# Shaping a minibinder against Pam3 plug gp18

An arginine stands beside a tyrosine on a short loop of our target, the cyanophage baseplate Pam3 plug gp18 domain-containing protein from Bacillales. This loop and the neighbouring strands form the site for a helical minibinder of 79 residues. All structures and effects on binding here are judgments from computer modelling, not measurements.

Target sequence: MHIEIIKEEIPYRFEMELAKELFTFEVHYNKRYDFFTIGIEKDGQVIVVGEKVVLDSPLFYALNDKRLPKVTITPKDNSGSETRITFENLGETVLLEIGGLL

Starting binder: MSLVEKAVEILKKDGHLKGFTDKQFKELAEALIEAFKHPDEEPPDRLYKILGYINYKYSEENIEKFYKAVDEIEEKYFK

Folding the sequences together gives this model.
């Protein structure tokens, strides 16, 4: 199970239910350094903005905020050959994978 | 003026990062200078964090102006 990112529409916001809770995400792309960022809101309140999306690094993992989703969200390479996330490979070989409860 | 102060001066002109504090400008300038000194290395994590905040907070127009200021710093002091 993964989060679908429509990179051609970035920046954009979308809602998603995770572990029975509703969240709003906001995705951005930085053309100069070729990286993506993601922000997350719950109940109209911003929890995090501008989190860099990094291959094999769970999103928001360093934060101890009880409002965060009770699942892991980790960018994963499904090709076996990617070394980092790029505009070209996100949504193609690299997907935001949803894991188990934290 | 120090190199950091010169970079801050360029980053502040035209007011495209409205709401940035002097501390935020200094941290941004320091991170940019560090990145420019090591162009063959990954930029420091603190730069990515600040750039992520800028992407979230500011309009595309202001972000474009910001990157023109970044290019000016690089051209003037690191070319």
């Amino acid at each position: 199970m993964h989060i679908e990112i429509i990179k051609e529409e970035i920046p954009y916001r979308f809602e998603m239910e995770l572990a029975k809770e509703l969240f709003t995400f906001e995705v951005h792309y930085n053309k100069r350094y070729d990286f993506f960022t993601i922000g997350i809101e719950k109940d109209g309140q911003v929890i995090v903005v501008g989190e860099k999306v990094v291959l094999d690094s769970p999103l928001f993992y360093a934060l101890n905020d009880k409002r965060l989703p009770k699942v892991t969200i980790t960018p994963k390479d499904n090709s076996g050959s990617e070394t980092r996330i790029t505009f070209e490979n996100l949504g193609e070989t690299v997907l935001l994978e949803i894991g188990g409860l934290l | 003026m120090s190199l950091v102060e010169k970079a801050v001066e360029i980053l502040k002109k035209d007011g495209h990062l409205k709401g940035f504090t002097d501390k935020q400008f200094k941290e941004l300038a320091e991170a940019l200078i560090e990145a420019f000194k090591h162009p063959d290395e990954e930029p420091p994590d603190r730069l990515y964090k600040i750039l992520g905040y800028i992407n979230y907070k500011y309009s595309e127009e202001n972000i474009e102006k910001f990157y023109k200021a970044v290019d000016e710093i690089e051209e003037k002091y690191f070319k």

At the outset, the binder's third helix lies against the target's strands and Y33, while its fourth helix meets the target's R32. Each step edits the reference, meaning the best design so far, and is compared with it.

## L47F + G52H

Can the binder's third helix take two new rings? L47 rests against target Y33, and G52 only grazes target T37 and G50.

The pair is predicted to be harmful, and no reliable bound arrangement emerges. Crowding is plausible, since both side chains grow, but their effects cannot be separated.

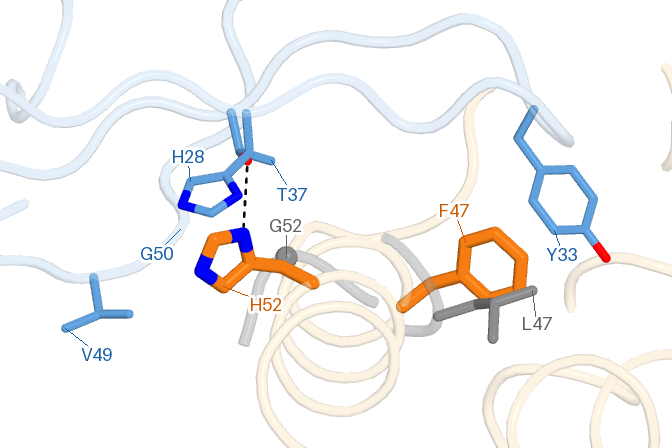
G52H and L47F near target Y33, T37 and G50, with old side chains gray, new ones orange and target residues blue. These views use one predicted model apiece and draw its polar contacts as dashes; a bond that most other predictions lack is treated as absent in the text.

## Y48F + D71L

What happens if the binder sheds a hydroxyl and a charge? Y48 leans on target F35 and K52, and D71 forms a salt bridge with target R32.

This is a predicted loss, with no trustworthy placement for the binder. Leucine cannot pair with arginine's charge, a likely cost, though the missing hydroxyl may also matter.

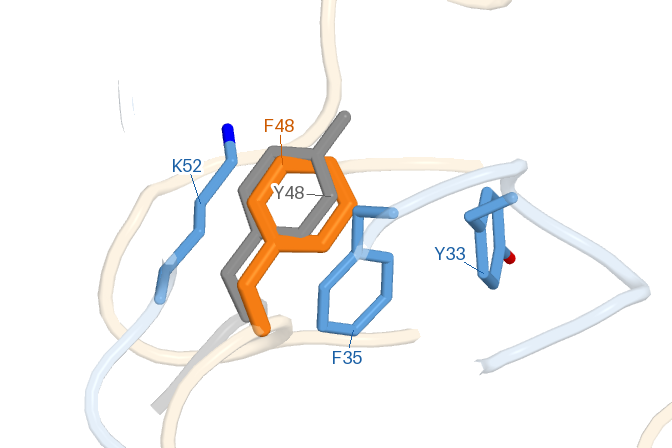
Y48F beside target Y33, F35 and K52.

## N55D + V70I

How about an acid in helix 3 and a larger branched residue in helix 4? Binder N55 packs against target H28 and shares a backbone hydrogen bond with it, while V70 brushes target R32.

Together they are predicted to be helpful, and both enter the reference. D55 keeps the backbone bond and adds a hydrogen bond to target N30, and I70 lightly touches target R32 and Y33. A compact hydrogen-bond acceptor may suit this polar patch, but either edit could be responsible.

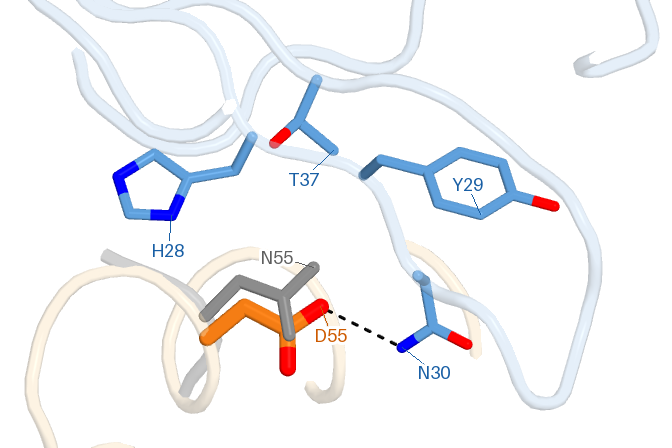
N55D with target H28, Y29, N30 and T37.

## F36L

Does the binder need the ring of F36, which sits in helix 2 and skims target R32 and Y33?

The swap is predicted to be harmless but no improvement, so F36 stays. Leucine still brushes R32. Elsewhere, binder Y56 gains packing on target H28 and hydrogen bonds to the backbone of E26 and G39, with no net benefit. The ring seems dispensable when another hydrophobic group replaces it.

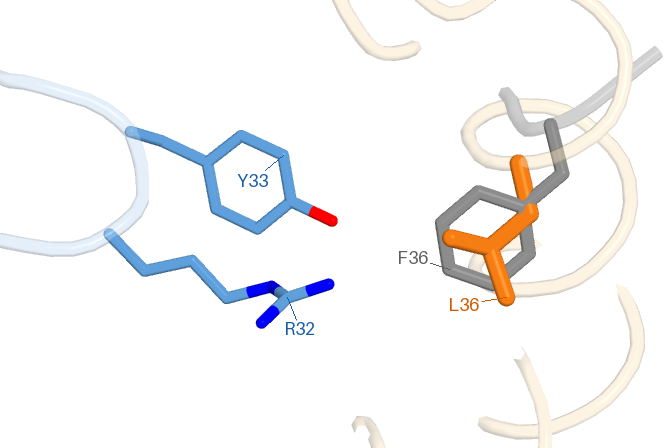
F36L next to target R32 and Y33.

## D55Q

Would a longer, neutral side chain serve at binder position 55, where aspartate hydrogen-bonds with target H28 and N30?

The result is a predicted loss. Glutamine bonds to the target's Y29 backbone and to N30, and packs against N30, but gives up H28. The extra length may pull it away from the histidine, or the charge may be missed.

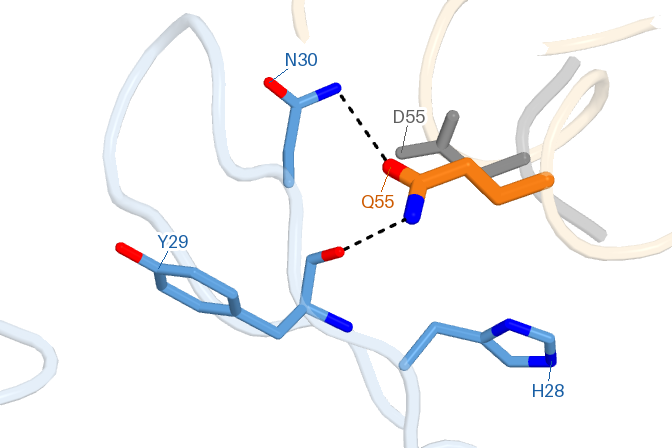
D55Q alongside target H28, Y29 and N30.

## Y56N + D71Y

What if the binder loses one tyrosine and gains another? Y56, in helix 3, lies on target E26 and V49 and hydrogen-bonds to E41, while D71 pairs with target R32.

The predicted loss is large, and the binder finds no dependable position. A broad aromatic surface and a salt bridge disappear together, and either could explain it.

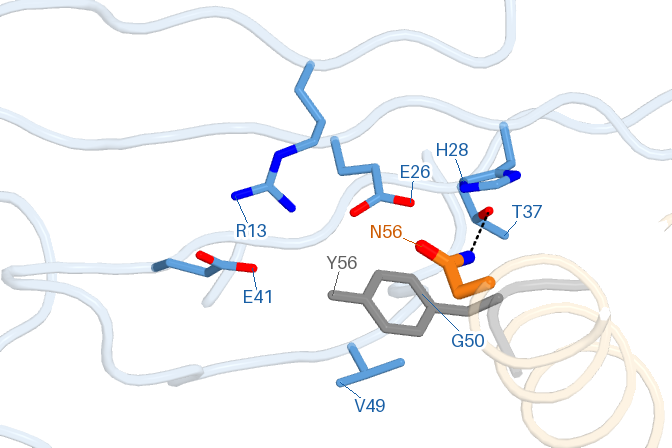
Y56N among target E26, H28, T37, E41 and V49.

## D55H + D71H

Can histidines stand in for two binder aspartates? D55 bonds with target H28 and N30, and D71 with target R32.

These edits are predicted to be very harmful, leaving no credible complex. Histidine is bulkier and lacks the negative charge. Every pair that removes D71 has so far fared badly, which suggests, without isolating it, that its salt bridge matters.

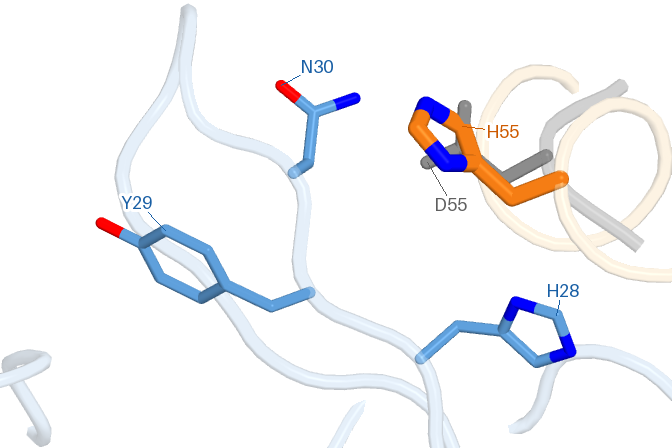
D55H facing target H28, Y29 and N30.

## G52L

Is there room for leucine at binder G52, which makes only glancing contact with target F35, T37 and G50?

Apparently not: this is a large predicted loss, and the docking becomes uncertain. Light contact need not mean empty space. Glycine probably lets the helix lie close to the target.

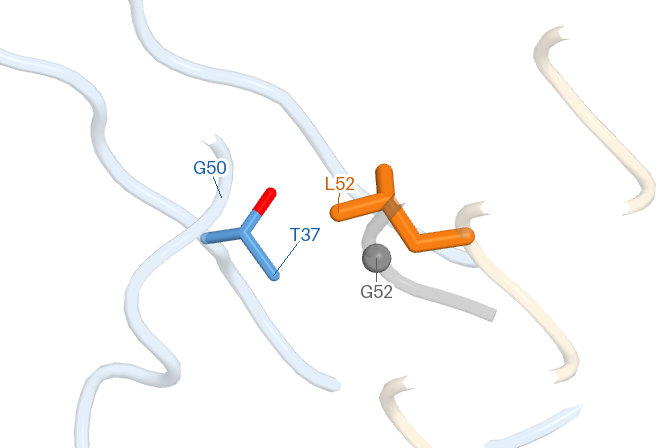
G52L opposite target T37 and G50.

## G52Q

Does a flexible, polar side chain behave differently at the same binder glycine, beside target F35, T37 and G50?

Glutamine is also predicted to be very harmful, again without a convincing bound structure. With greasy and polar replacements both failing, size is the likelier problem, which would also fit the earlier histidine.

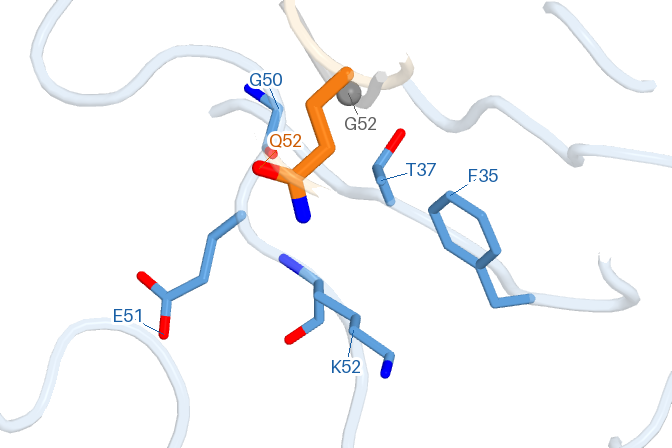
G52Q near target F35, T37, G50 and K52.

## F36P + Y56W

What comes of a proline in helix 2 and a bigger ring in helix 3? Binder F36 skims target R32 and Y33, and Y56 contacts target E26, E41 and V49.

The combination brings a predicted loss. Tryptophan spreads over target E26, H28, T37 to G39, V49 and G50, and hydrogen-bonds to T37, while proline makes no lasting contact. That broad footprint does not explain the result. Proline may disturb its helix, but tryptophan is not tested alone.

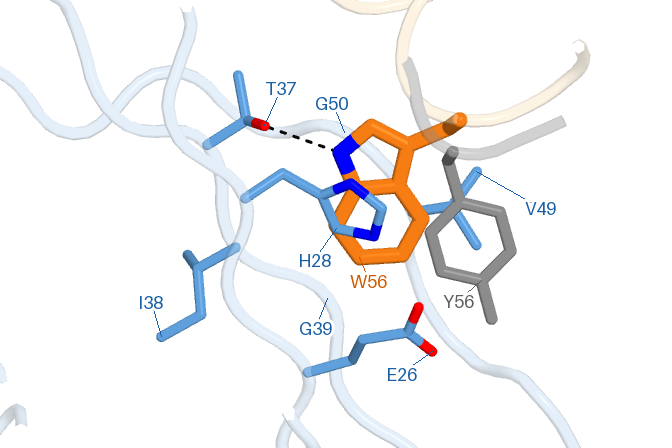
Y56W over target E26, H28, T37, G39 and V49.

## Y48R + Y53K

Can two tyrosines in the binder's third helix become positive residues? Y48 packs against target F35 and K52, and Y53 just reaches target V49.

The change is predicted to be harmless, with no gain, and is not kept. R48 preserves the packing, though it brings like charges together at K52, and K53 still grazes V49. The binder loses its E42 salt bridge to target K52 and its D55 bond to N30. Meanwhile, Y56 gains packing on target H28 and bonds to the backbone of E26 and T37, which may compensate.

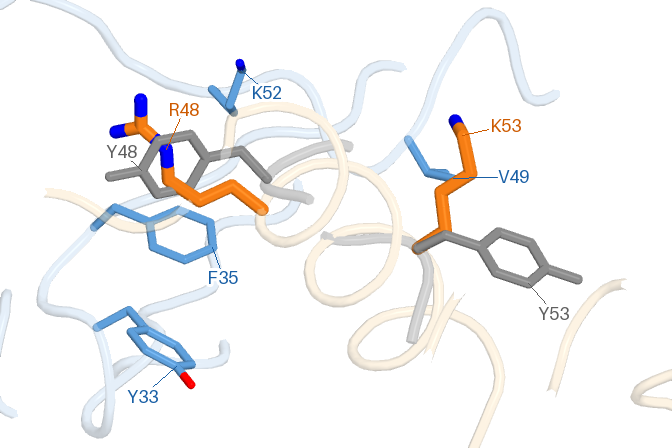
Y48R and Y53K with target Y33, F35, V49 and K52.

## G19N + Y67L

What follows from changing a loop glycine and trimming a ring in helix 4? Binder G19 has no stable contact with the target, whereas Y67 hydrogen-bonds to target N30 and packs against R32.

This is a predicted gain, and both edits join the reference. N19 still makes no lasting contact, and L67 only brushes N30 and R32. Binder D55 loses its N30 bond, but it and Y56 now pack on target H28, and Y56 bonds to the E26 backbone. Less bulk at 67 may let helix 3 settle differently, although N19 could contribute indirectly.

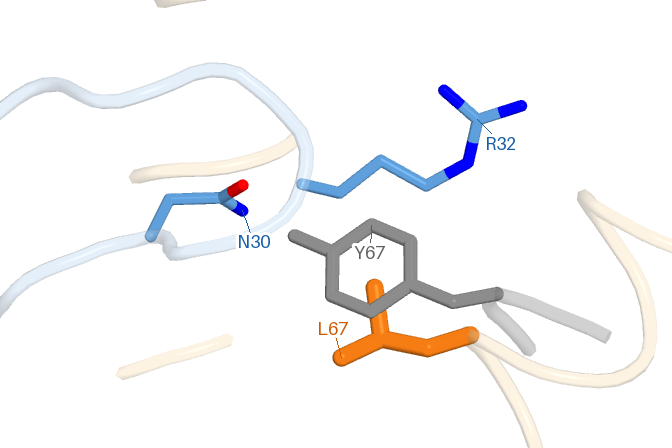
Y67L beside target N30 and R32.

## F36E + D55N

Suppose the binder gains an acid at 36 and regains asparagine at 55: how does it fare? F36 lightly touches target R32 and Y33, and D55 now rests on target H28.

A large predicted loss follows, with no reliable binding geometry. Asparagine was workable in the starting design, so suspicion falls on glutamate, which may disrupt hydrophobic packing within the binder. The pair leaves that unproven.

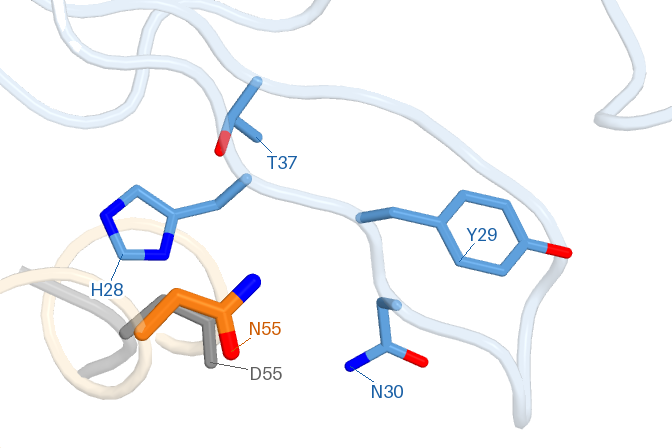
D55N near target H28, Y29, N30 and T37.

## Y48D + E64N

Can the binder move a negative charge from helix 4 to helix 3? Y48 lies against target F35 and K52, and E64 forms a salt bridge with target K31.

The move is predicted to be very harmful. D48 contacts both old partners and even forms a salt bridge with K52, but N64 hardly reaches K31. Binder Y56 also loses its H28 packing and its bonds to the target's E26 and T37 backbone. The new charge pair seems unable to repay these losses.

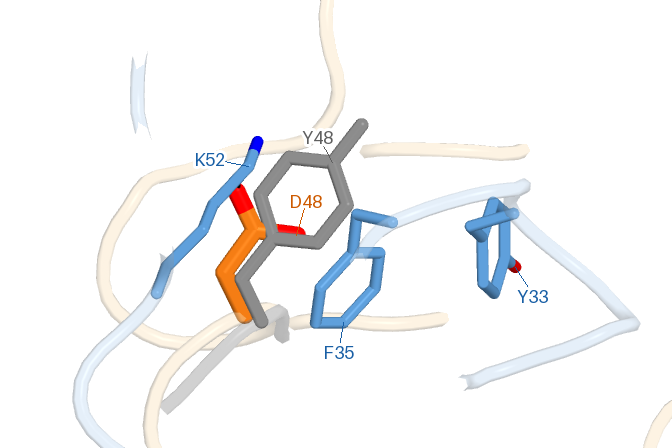
Y48D with target Y33, F35 and K52.

## L32K

How does lysine do in place of binder L32, a helix 2 residue that grazes target Y33?

It produces a large predicted loss. The lysine hydrogen-bonds to Y33 but sits near the positive target R32. Binder Y48, Y53 and D55 pick up contacts, while Y56 loses its hold on target T37. Repulsion is a likely cause, perhaps alongside poorer packing inside the binder.

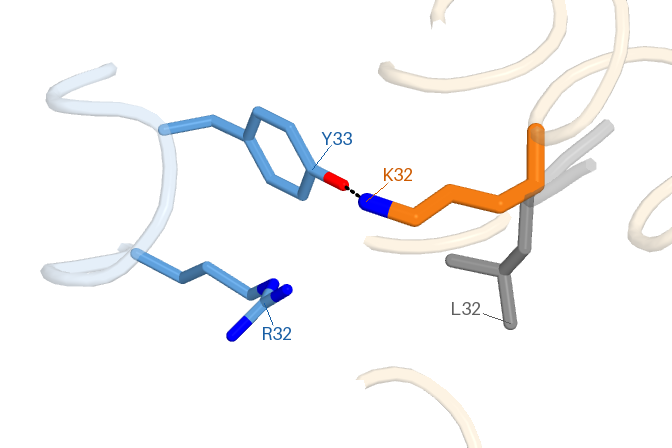
L32K close to target R32 and Y33.

## L67Q

What does an amide offer at binder position 67, where leucine makes only slight contact with target N30 and R32?

Glutamine is predicted to be helpful and becomes part of the reference. It hydrogen-bonds with R32, including through the backbone, while the salt bridge from binder E74 to R32 disappears. A slender polar side chain probably suits this loop because it supplies bonds that leucine cannot, without tyrosine's bulk.

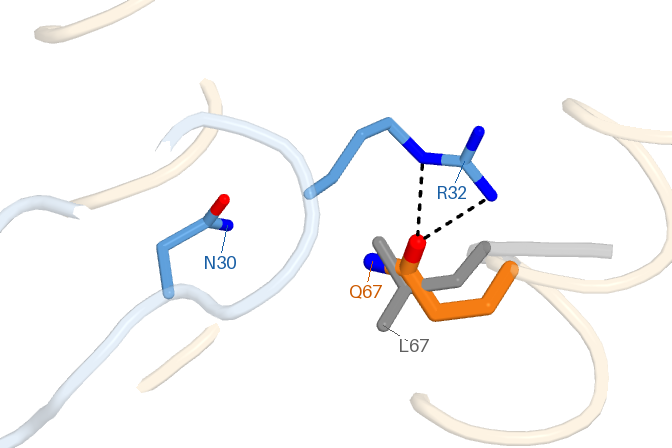
L67Q with target N30 and R32.

## The resulting design

The best design carries G19N + N55D + Y67Q + V70I. It is predicted to bind far better than the start, with a confidently modelled interface.

Final binder: MSLVEKAVEILKKDGHLKNFTDKQFKELAEALIEAFKHPDEEPPDRLYKILGYIDYKYSEENIEKFQKAIDEIEEKYFK

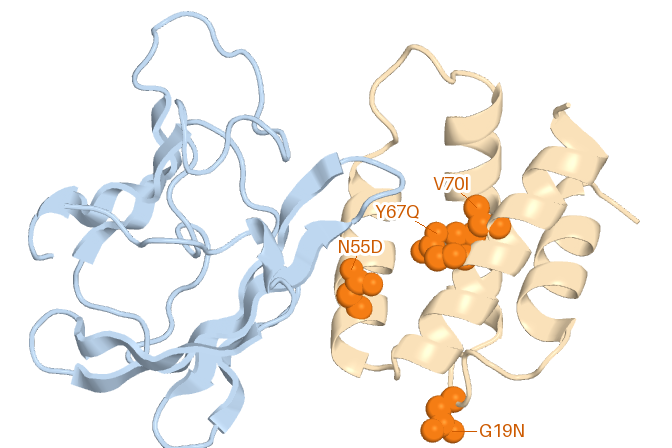
The whole final complex, with the target pale blue, the binder pale orange and side chains that differ from the start as orange spheres.

## What this target wants

Around target R32, the predictions favor an acid at binder 71, a hydrogen-bonding glutamine at 67 and hydrophobic packing from I70. Target Y33 and F35 form a patch covered by binder P43, L47, Y48 and L51. Position 48 appears to suit a large side chain that can lie along target F35 and K52.

On the strands, the favored design places a short aspartate at 55 against target H28. Its Y56, though unchanged, now spans target E26, H28, T37 to G39, V49 and G50, with hydrogen bonds to T37 and the strand backbone. Glycine at 52 probably permits this close approach.

The predictions argue against bulk at binder 52, glutamine at 55 and lysine at 32, near the target's arginine. Less certainly, since these edits come in pairs, they discourage removing D71, shrinking Y48 or Y56, and putting proline or an acid at 36.